# Tuning a minibinder against Arabidopsis glutathione S-transferase T2

The target is the C-terminal domain of glutathione S-transferase T2 from Arabidopsis thaliana. The site is a largely helical surface that mixes hydrophobic and charged side chains, and the binder is a 64-residue, three-helix protein. All structures and outcomes here are computed rather than measured.

Target sequence: DLSKRAKIHSVLDWHHTNLRPGASGYVLNSVLAPALGLPLNPKAAAEAENILTNSLSTLETFWLKGSAKFLLGGKQPSIADLSLVCELMQLQVLDDKDRLRLLSPHKKVEQWIESTRKATMPHSDEVHEVLFRAKDRF

Starting binder: MSEALEELLEEFMRSFAGDEEIQEFLQALAEKAKSGDDDDDEEVIEIILLLFMTEYKLIKKVFS

Predicted complex (target, then binder):
């Protein structure tokens, strides 16, 4: 129990220092800022993409290694799974070609995102409906 | 700018206080909302704020 809590804190810390700068950083600089007509920052977008691709590799090879369905050996999703999946769901606002380019090399990550979505229905689909509004609007 | 949108923006400023890039973006968002009188800008800003809410909403719905 203490070990599980420490591991969750470790994953969330990794999320905030690696996955978020990559995923949210990429979406912010590639989609959100342009949608508002704010100044373009292609250097920040490129840096975020590098962070994202490294983070996806780490997620797949380290955090999701083994046969467990969810992070940290879980049979059910924890706060860690929800936190990281929601971060990666932000990529849905990208055009399909860009999203596929970034995610398709990481099949285990894709499987885990779908497993987490299924385990949290209907809340996952309800909460993420806004992604389709964004994609249609932007 | 609607009162509801201002309340959402204040909530996000508190939620992301430790992330400088997102904070700078939210500041730019607030300035855009204040100077804009275009309904299209307000809709885009609302959608963006809701995107940042997904993690909080999902965790709250699943674990509360």
């Amino acid at each position: 129990d203490l070990s599980k809590r420490a591991k969750i804190h470790s994953v969330l810390d990794w999320h905030h220092t690696n996955l978020r700068p990559g995923a949210s950083g990429y979406v912010l600089n590639s989609v959100l800022a342009p949608a508002l007509g704010l100044p373009l920052n292609p250097k920040a977008a490129a840096e975020a993409e590098n962070i994202l691709t490294n983070s996806l590799s780490t997620l797949e090879t380290f955090w999701l290694k083994g046969s467990a369905k969810f992070l940290l050996g879980g049979k059910q999703p924890s706060i860690a799974d929800l936190s990281l999946v929601c971060e990666l769901m932000q990529l849905q606002v990208l055009d399909d070609k860009d999203r596929l380019r970034l995610l398709s090399p990481h099949k285990k990550v894709e499987q885990w995102i779908e497993s987490t979505r299924k385990a949290t229905m209907p809340h996952s689909d309800e909460v993420h409906e806004v992604l389709f509004r964004a994609k249609d609007r932007f | 700018m609607s009162e509801a949108l201002e309340e959402l923006l204040e909530e996000f400023m508190r939620s992301f206080a430790g992330d400088e890039e997102i904070q700078e973006f939210l500041q730019a968002l607030a300035e855009k909302a204040k100077s804009g009188d275009d309904d299209d800008d307000e809709e885009v800003i609302e959608i963006i704020l809701l995107l940042f809410m997904t993690e909080y909403k999902l965790i709250k719905k699943v674990f509360s």

Each design is made from the working design, meaning the best so far, and compared with it. Substitutions always refer to the binder.

## Design 1: F16Y/E43Y/T54L

F16Y/E43Y/T54L ranks lower than the starting binder and is dropped. Y16 keeps phenylalanine's contact with target R20. In helix 3, Y43 replaces a salt bridge to target R137 with packing, and L54 gains nonpolar contacts but loses the hydrogen bond to target Q90. Either polar loss could contribute.

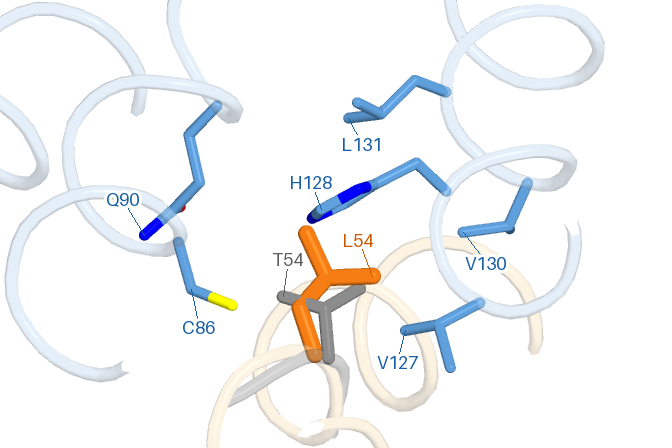
T54L near target C86, Q90, V127 and H128, with the old side chain gray, the new one orange and target residues blue. Each close-up shows one of several predicted models, with close polar atoms joined by dashes; the discussion ignores those that don't recur across predictions.

## Design 2: E21D/F25L/I47L

E21D/F25L/I47L ranks about the same, so the starting binder stays. In helix 2, the shorter D21 loses the hydrogen bond to target N29, and L25 no longer reaches target L28, L32 or A33. L47 loses target A134. New helix 1 contacts with target R20, including a salt bridge from binder E11, may compensate.

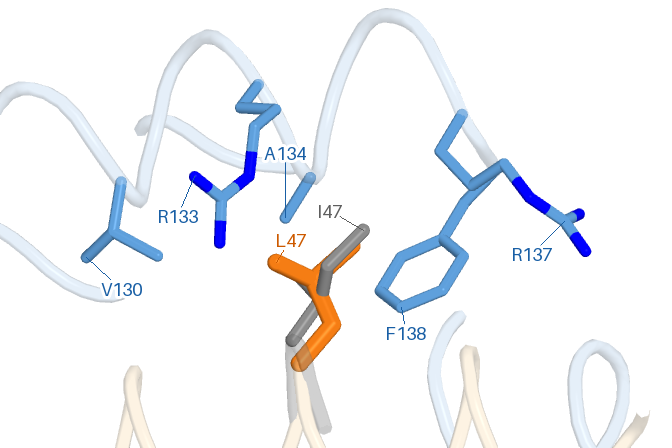
I47L beside target R133, A134, R137 and F138.

## Design 3: F25M/D40E/L51D

The predicted effect of F25M/D40E/L51D is negative, and the set is discarded. The binder shifts, with D51 leaving leucine's hydrophobic patch (target V93, V130, L131 and A134) to pair with target R20, near the like-charged E87. M25 retains only target L38, and E40 loses target R137. One new salt bridge probably cannot repay so much lost contact.

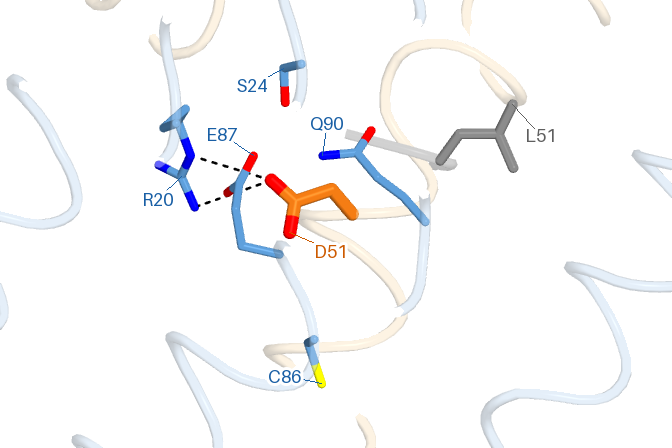
L51D near target R20, E87 and Q90, with the old binder laid onto the new pose.

## Design 4: T54E

T54E ranks higher and becomes the working design. Threonine hydrogen-bonds to target Q90, whereas glutamate bonds to target H128 and extends its packing to V130 and L131. Binder E46 also gains a salt bridge with target R133. These additions plausibly outweigh the lost bonds to Q90 from T54 and the binder's L51 backbone.

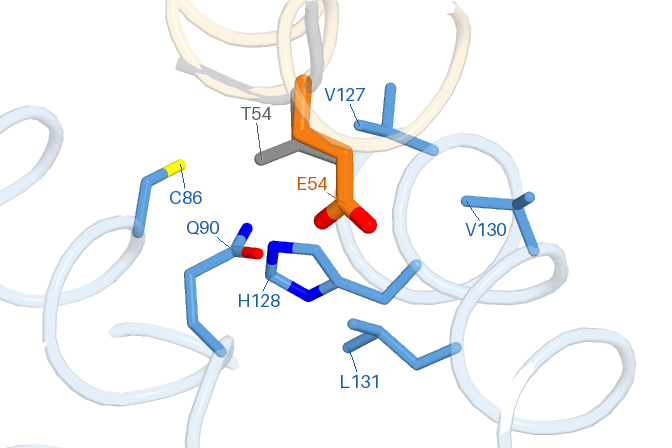
T54E among target Q90, H128, V130 and L131.

## Design 5: D19Y

D19Y ranks far lower and is not kept. The aspartate, in the loop before helix 2, only grazes target R20 and P21. Tyrosine packs against both and hydrogen-bonds to the target's H16 backbone, but binder I22 loses R20. The ring may crowd its neighbor, or the loop may prefer a small polar residue.

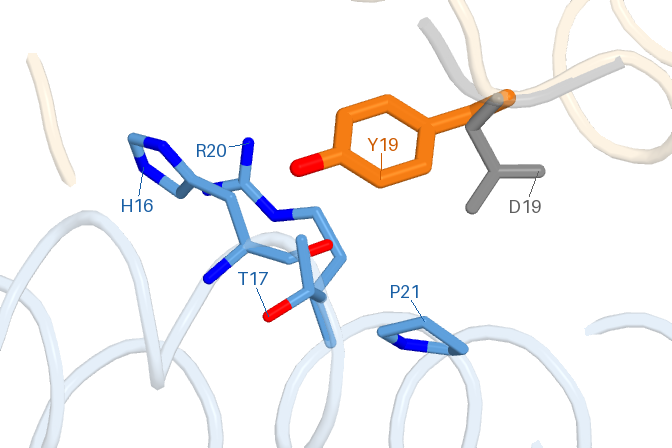
D19Y beside target H16, R20 and P21.

## Design 6: V44D

V44D underperforms badly in silico, leaving valine in place. This helix 3 residue rests against target A35, L36, R137 and F138. Aspartate forms a salt bridge with R137 but loses A35 and L36, while binder F25 and I48 lose target L32. A charge here likely disrupts the hydrophobic cluster.

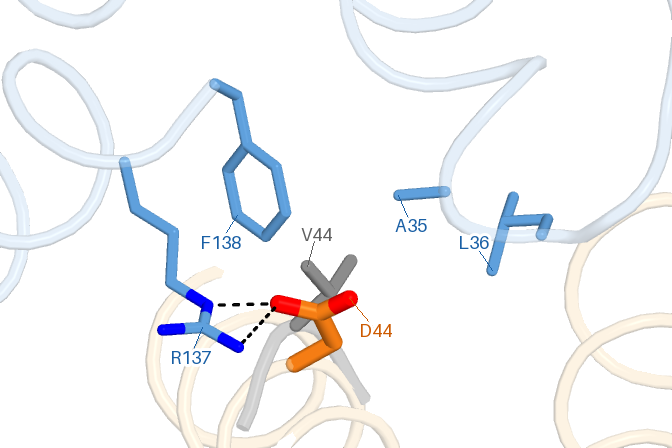
V44D with target A35, L36, R137 and F138.

## Design 7: E54L

E54L ranks much worse, so glutamate stays. Leucine still touches target V127, H128 and L131 but loses V130 and the hydrogen bond to H128. Binder L51 also loses target L131, suggesting that leucine's bulky, forked tip fits poorly beside it.

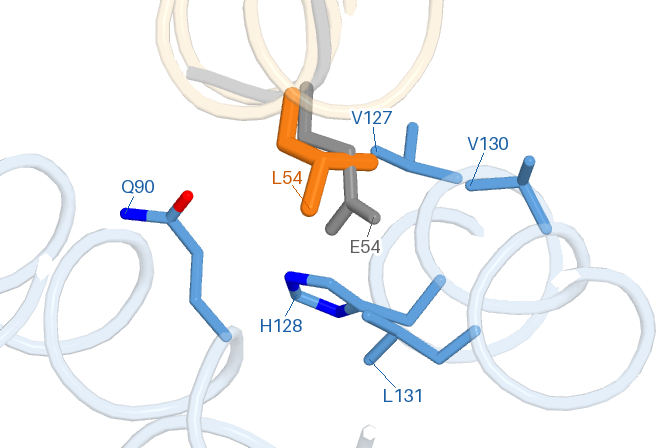
E54L near target V127, H128, V130 and L131.

## Design 8: D19L/K57M/F63M

D19L/K57M/F63M has a strongly negative predicted effect and is set aside. L19 touches target P21, and binder I22 again loses target R20. M57 keeps lysine's contact with target V127. At the end of helix 3, M63 holds target S78 and I79 but misses L82, which the aromatic ring reaches. The individual costs cannot be separated.

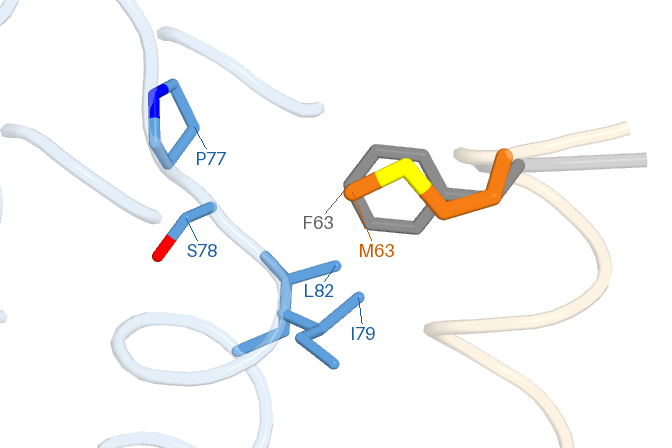
F63M beside target S78, I79 and L82.

## Design 9: V44A

With V44A the binder ranks lower, and valine is retained. Alanine keeps only target F138, binder F25 and L29 lose target L36, and binder E43 loses its salt bridge. A methyl group seems too small to support this cluster, though it costs less than aspartate.

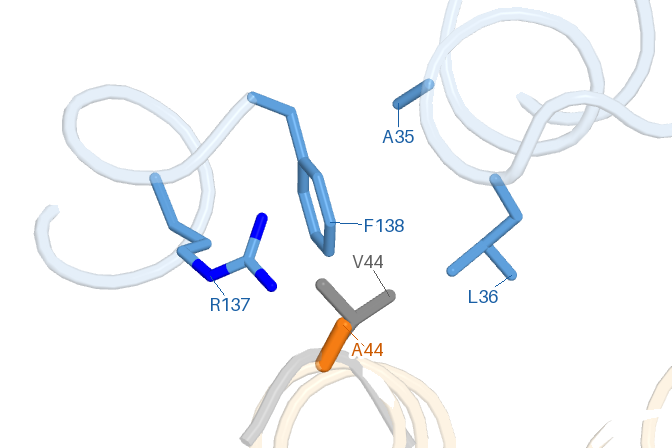
V44A facing target A35, L36, R137 and F138.

## Design 10: F16Y/E43Y/K61T

F16Y/E43Y/K61T ranks far worse and is rejected. In the working design, F16 touches target R20, E43 pairs with target R137, and K61 lies along target H123 and V127. The variant cannot be placed reliably on the target, so its contacts offer no explanation.

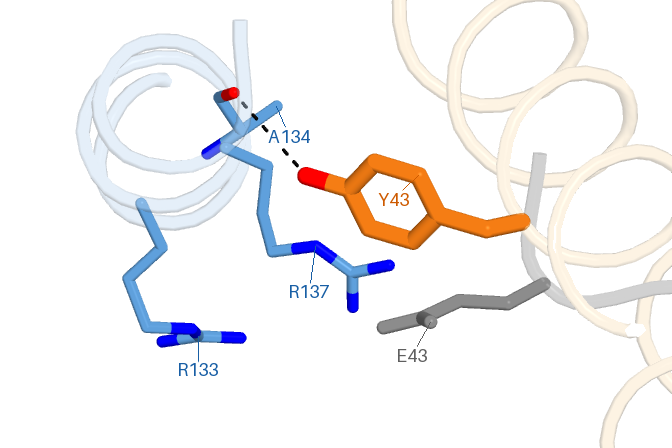
E43Y with target R133, A134 and R137.

## Design 11: I45T

I45T ranks much lower and goes no further. Both side chains only brush target L36, so direct contacts do not explain the drop. Elsewhere, bonds to target Q90 appear while bonds to R133 and R137 are lost. Isoleucine may support the binder's own core, where polar threonine would fit less well.

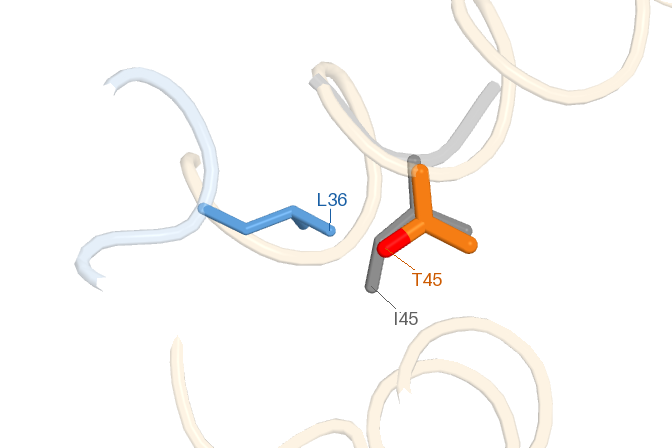
I45T near target L36.

## Design 12: K32I/G36S/E54V

K32I/G36S/E54V outperforms the working design in silico and replaces it. In helix 2, I32 packs against target L36 without lysine's hydrogen bond to that backbone. Loop position 36 makes no lasting target contact as glycine or serine. V54 touches only target H128, and binder L51 regains its backbone bond to target Q90. Compact valine may leave room for that bond, but no substitution can take individual credit.

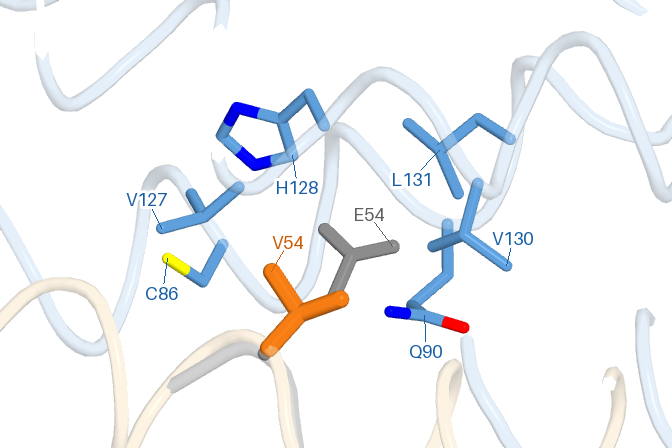
E54V among target Q90, V127, H128 and L131.

## Design 13: V44D

On the new working design, V44D again ranks far lower and is dropped. Aspartate pairs with target R137 and keeps A35 and F138, but loses L36. Farther away, binder F16 and I22 lose target R20, and binder E21 loses target N29. The charge appears to unsettle the wider interface.

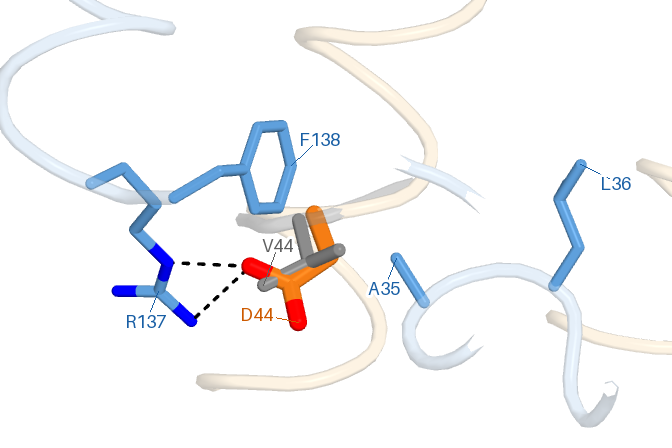
V44D beside target A35, L36, R137 and F138.

## Design 14: E43D/E46Q/I48E

The predicted effect of E43D/E46Q/I48E is sharply negative, so none is kept. D43 and Q46 lose the salt bridges to target R137 and R133, respectively. E48 abandons isoleucine's contacts with target L36 and F138, and the binder repositions. Removing two ion pairs while charging a hydrophobic position probably undermines the original fit.

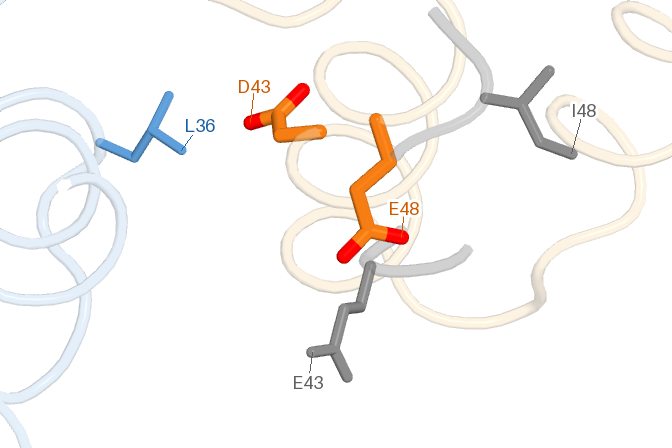
I48E and E43D near target L36, with the old binder laid onto the new pose.

## Design 15: D19Y

D19Y underperforms in silico in this background too, and aspartate stays. Tyrosine turns a glancing contact with target P21 into packing, but binder I22 loses target R20 and binder I59 loses target I79. Again, added bulk in the loop seems unhelpful.

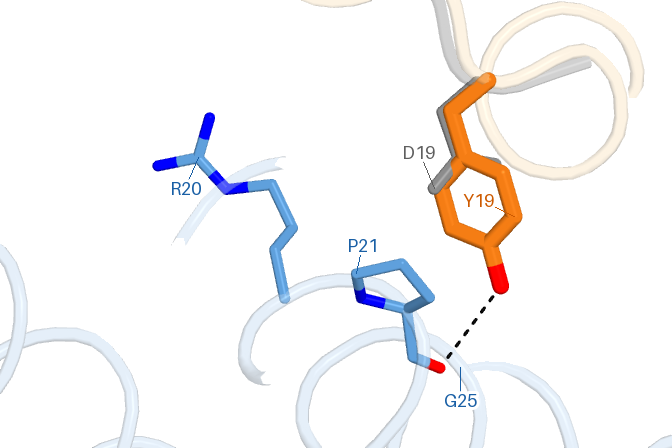
D19Y near target R20, P21 and G25.

## Design 16: L51V/K57R/V62Y

L51V/K57R/V62Y ranks far worse and is discarded. The shorter V51 keeps target V130 and L131 but loses V93, A134 and the backbone bond to Q90. R57 preserves contact with target V127, and Y62 adds target P77. Underfilling the patch at position 51 is one plausible cost.

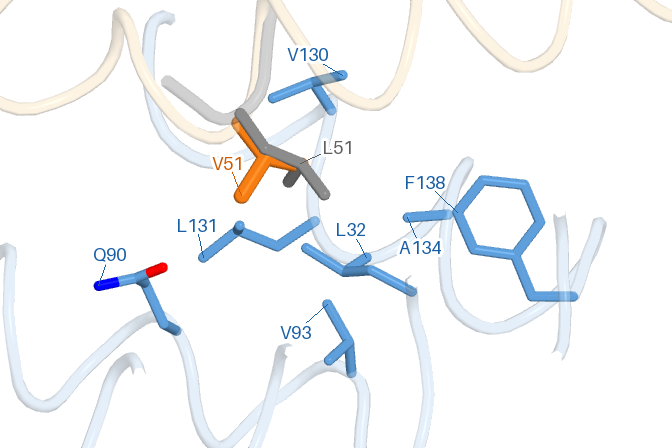
L51V among target Q90, V93, V130, L131 and A134.

## Design 17: D19Y/Q23V/L58M

D19Y/Q23V/L58M ranks lower, leaving the working design unchanged. Y19 packs against target R20 and P21 and bonds to the latter's backbone. Position 23 stays off the interface, and M58 trades target H123 for T120. Since D19Y is unfavorable alone, the other two may not be at fault.

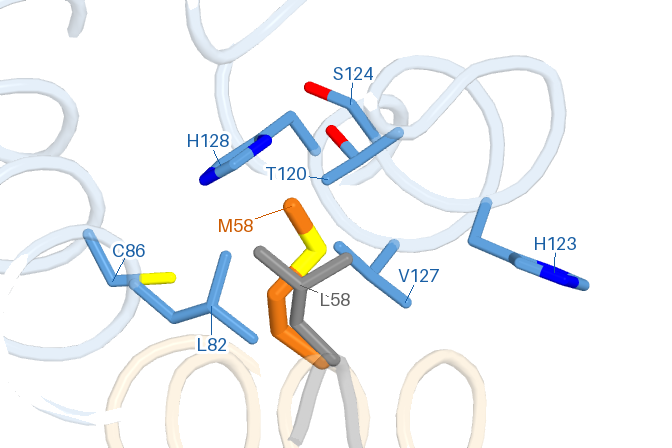
L58M surrounded by target L82, C86, T120, H123 and V127.

## Design 18: V62Y

V62Y alone has a negative predicted effect and is not adopted. Valine sits against target L82, T120 and H123. Tyrosine reaches P77 but loses H123, while binder L58 loses target S124 and binder L51 its bond to target Q90. The ring may be too large for helix 3 to seat well.

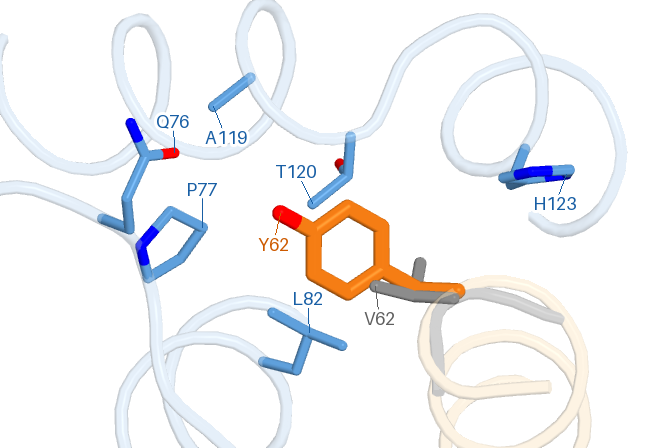
V62Y beside target P77, L82, T120 and H123.

## What the target wants

The best binder is design 12, carrying K32I/G36S/T54V relative to the start. It ranks far higher than the starting binder and has a confidently predicted interface.

Final binder: MSEALEELLEEFMRSFAGDEEIQEFLQALAEIAKSSDDDDDEEVIEIILLLFMVEYKLIKKVFS

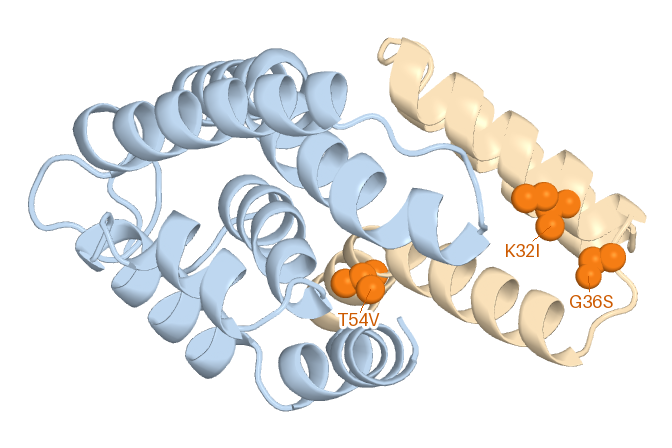
The final complex, with the target pale blue, the binder pale orange and side chains that differ from the start as orange spheres.

The predictions favor hydrophobic side chains of matched size along helices 2 and 3. Binder F25, L29, I32, V44, I47 and I48 cover the patch around target L36 and F138. Binder L51 reaches target V93, V130, L131 and A134, while binder L58, I59, V62 and F63 surround target L82. Single substitutions support valine over alanine or aspartate at binder position 44, and over tyrosine at 62.

At the edges, the favored binder pairs E43 and E46 with target R137 and R133, and E21 with target N29. At binder position 54, glutamate ranks above threonine and leucine, while valine works alongside K32I/G36S.

The predictions argue against charges within the hydrophobic patches, bulky residues at binder loop position 19, and threonine in place of binder I45. An added contact often comes with losses elsewhere, so judge each substitution by the whole interface.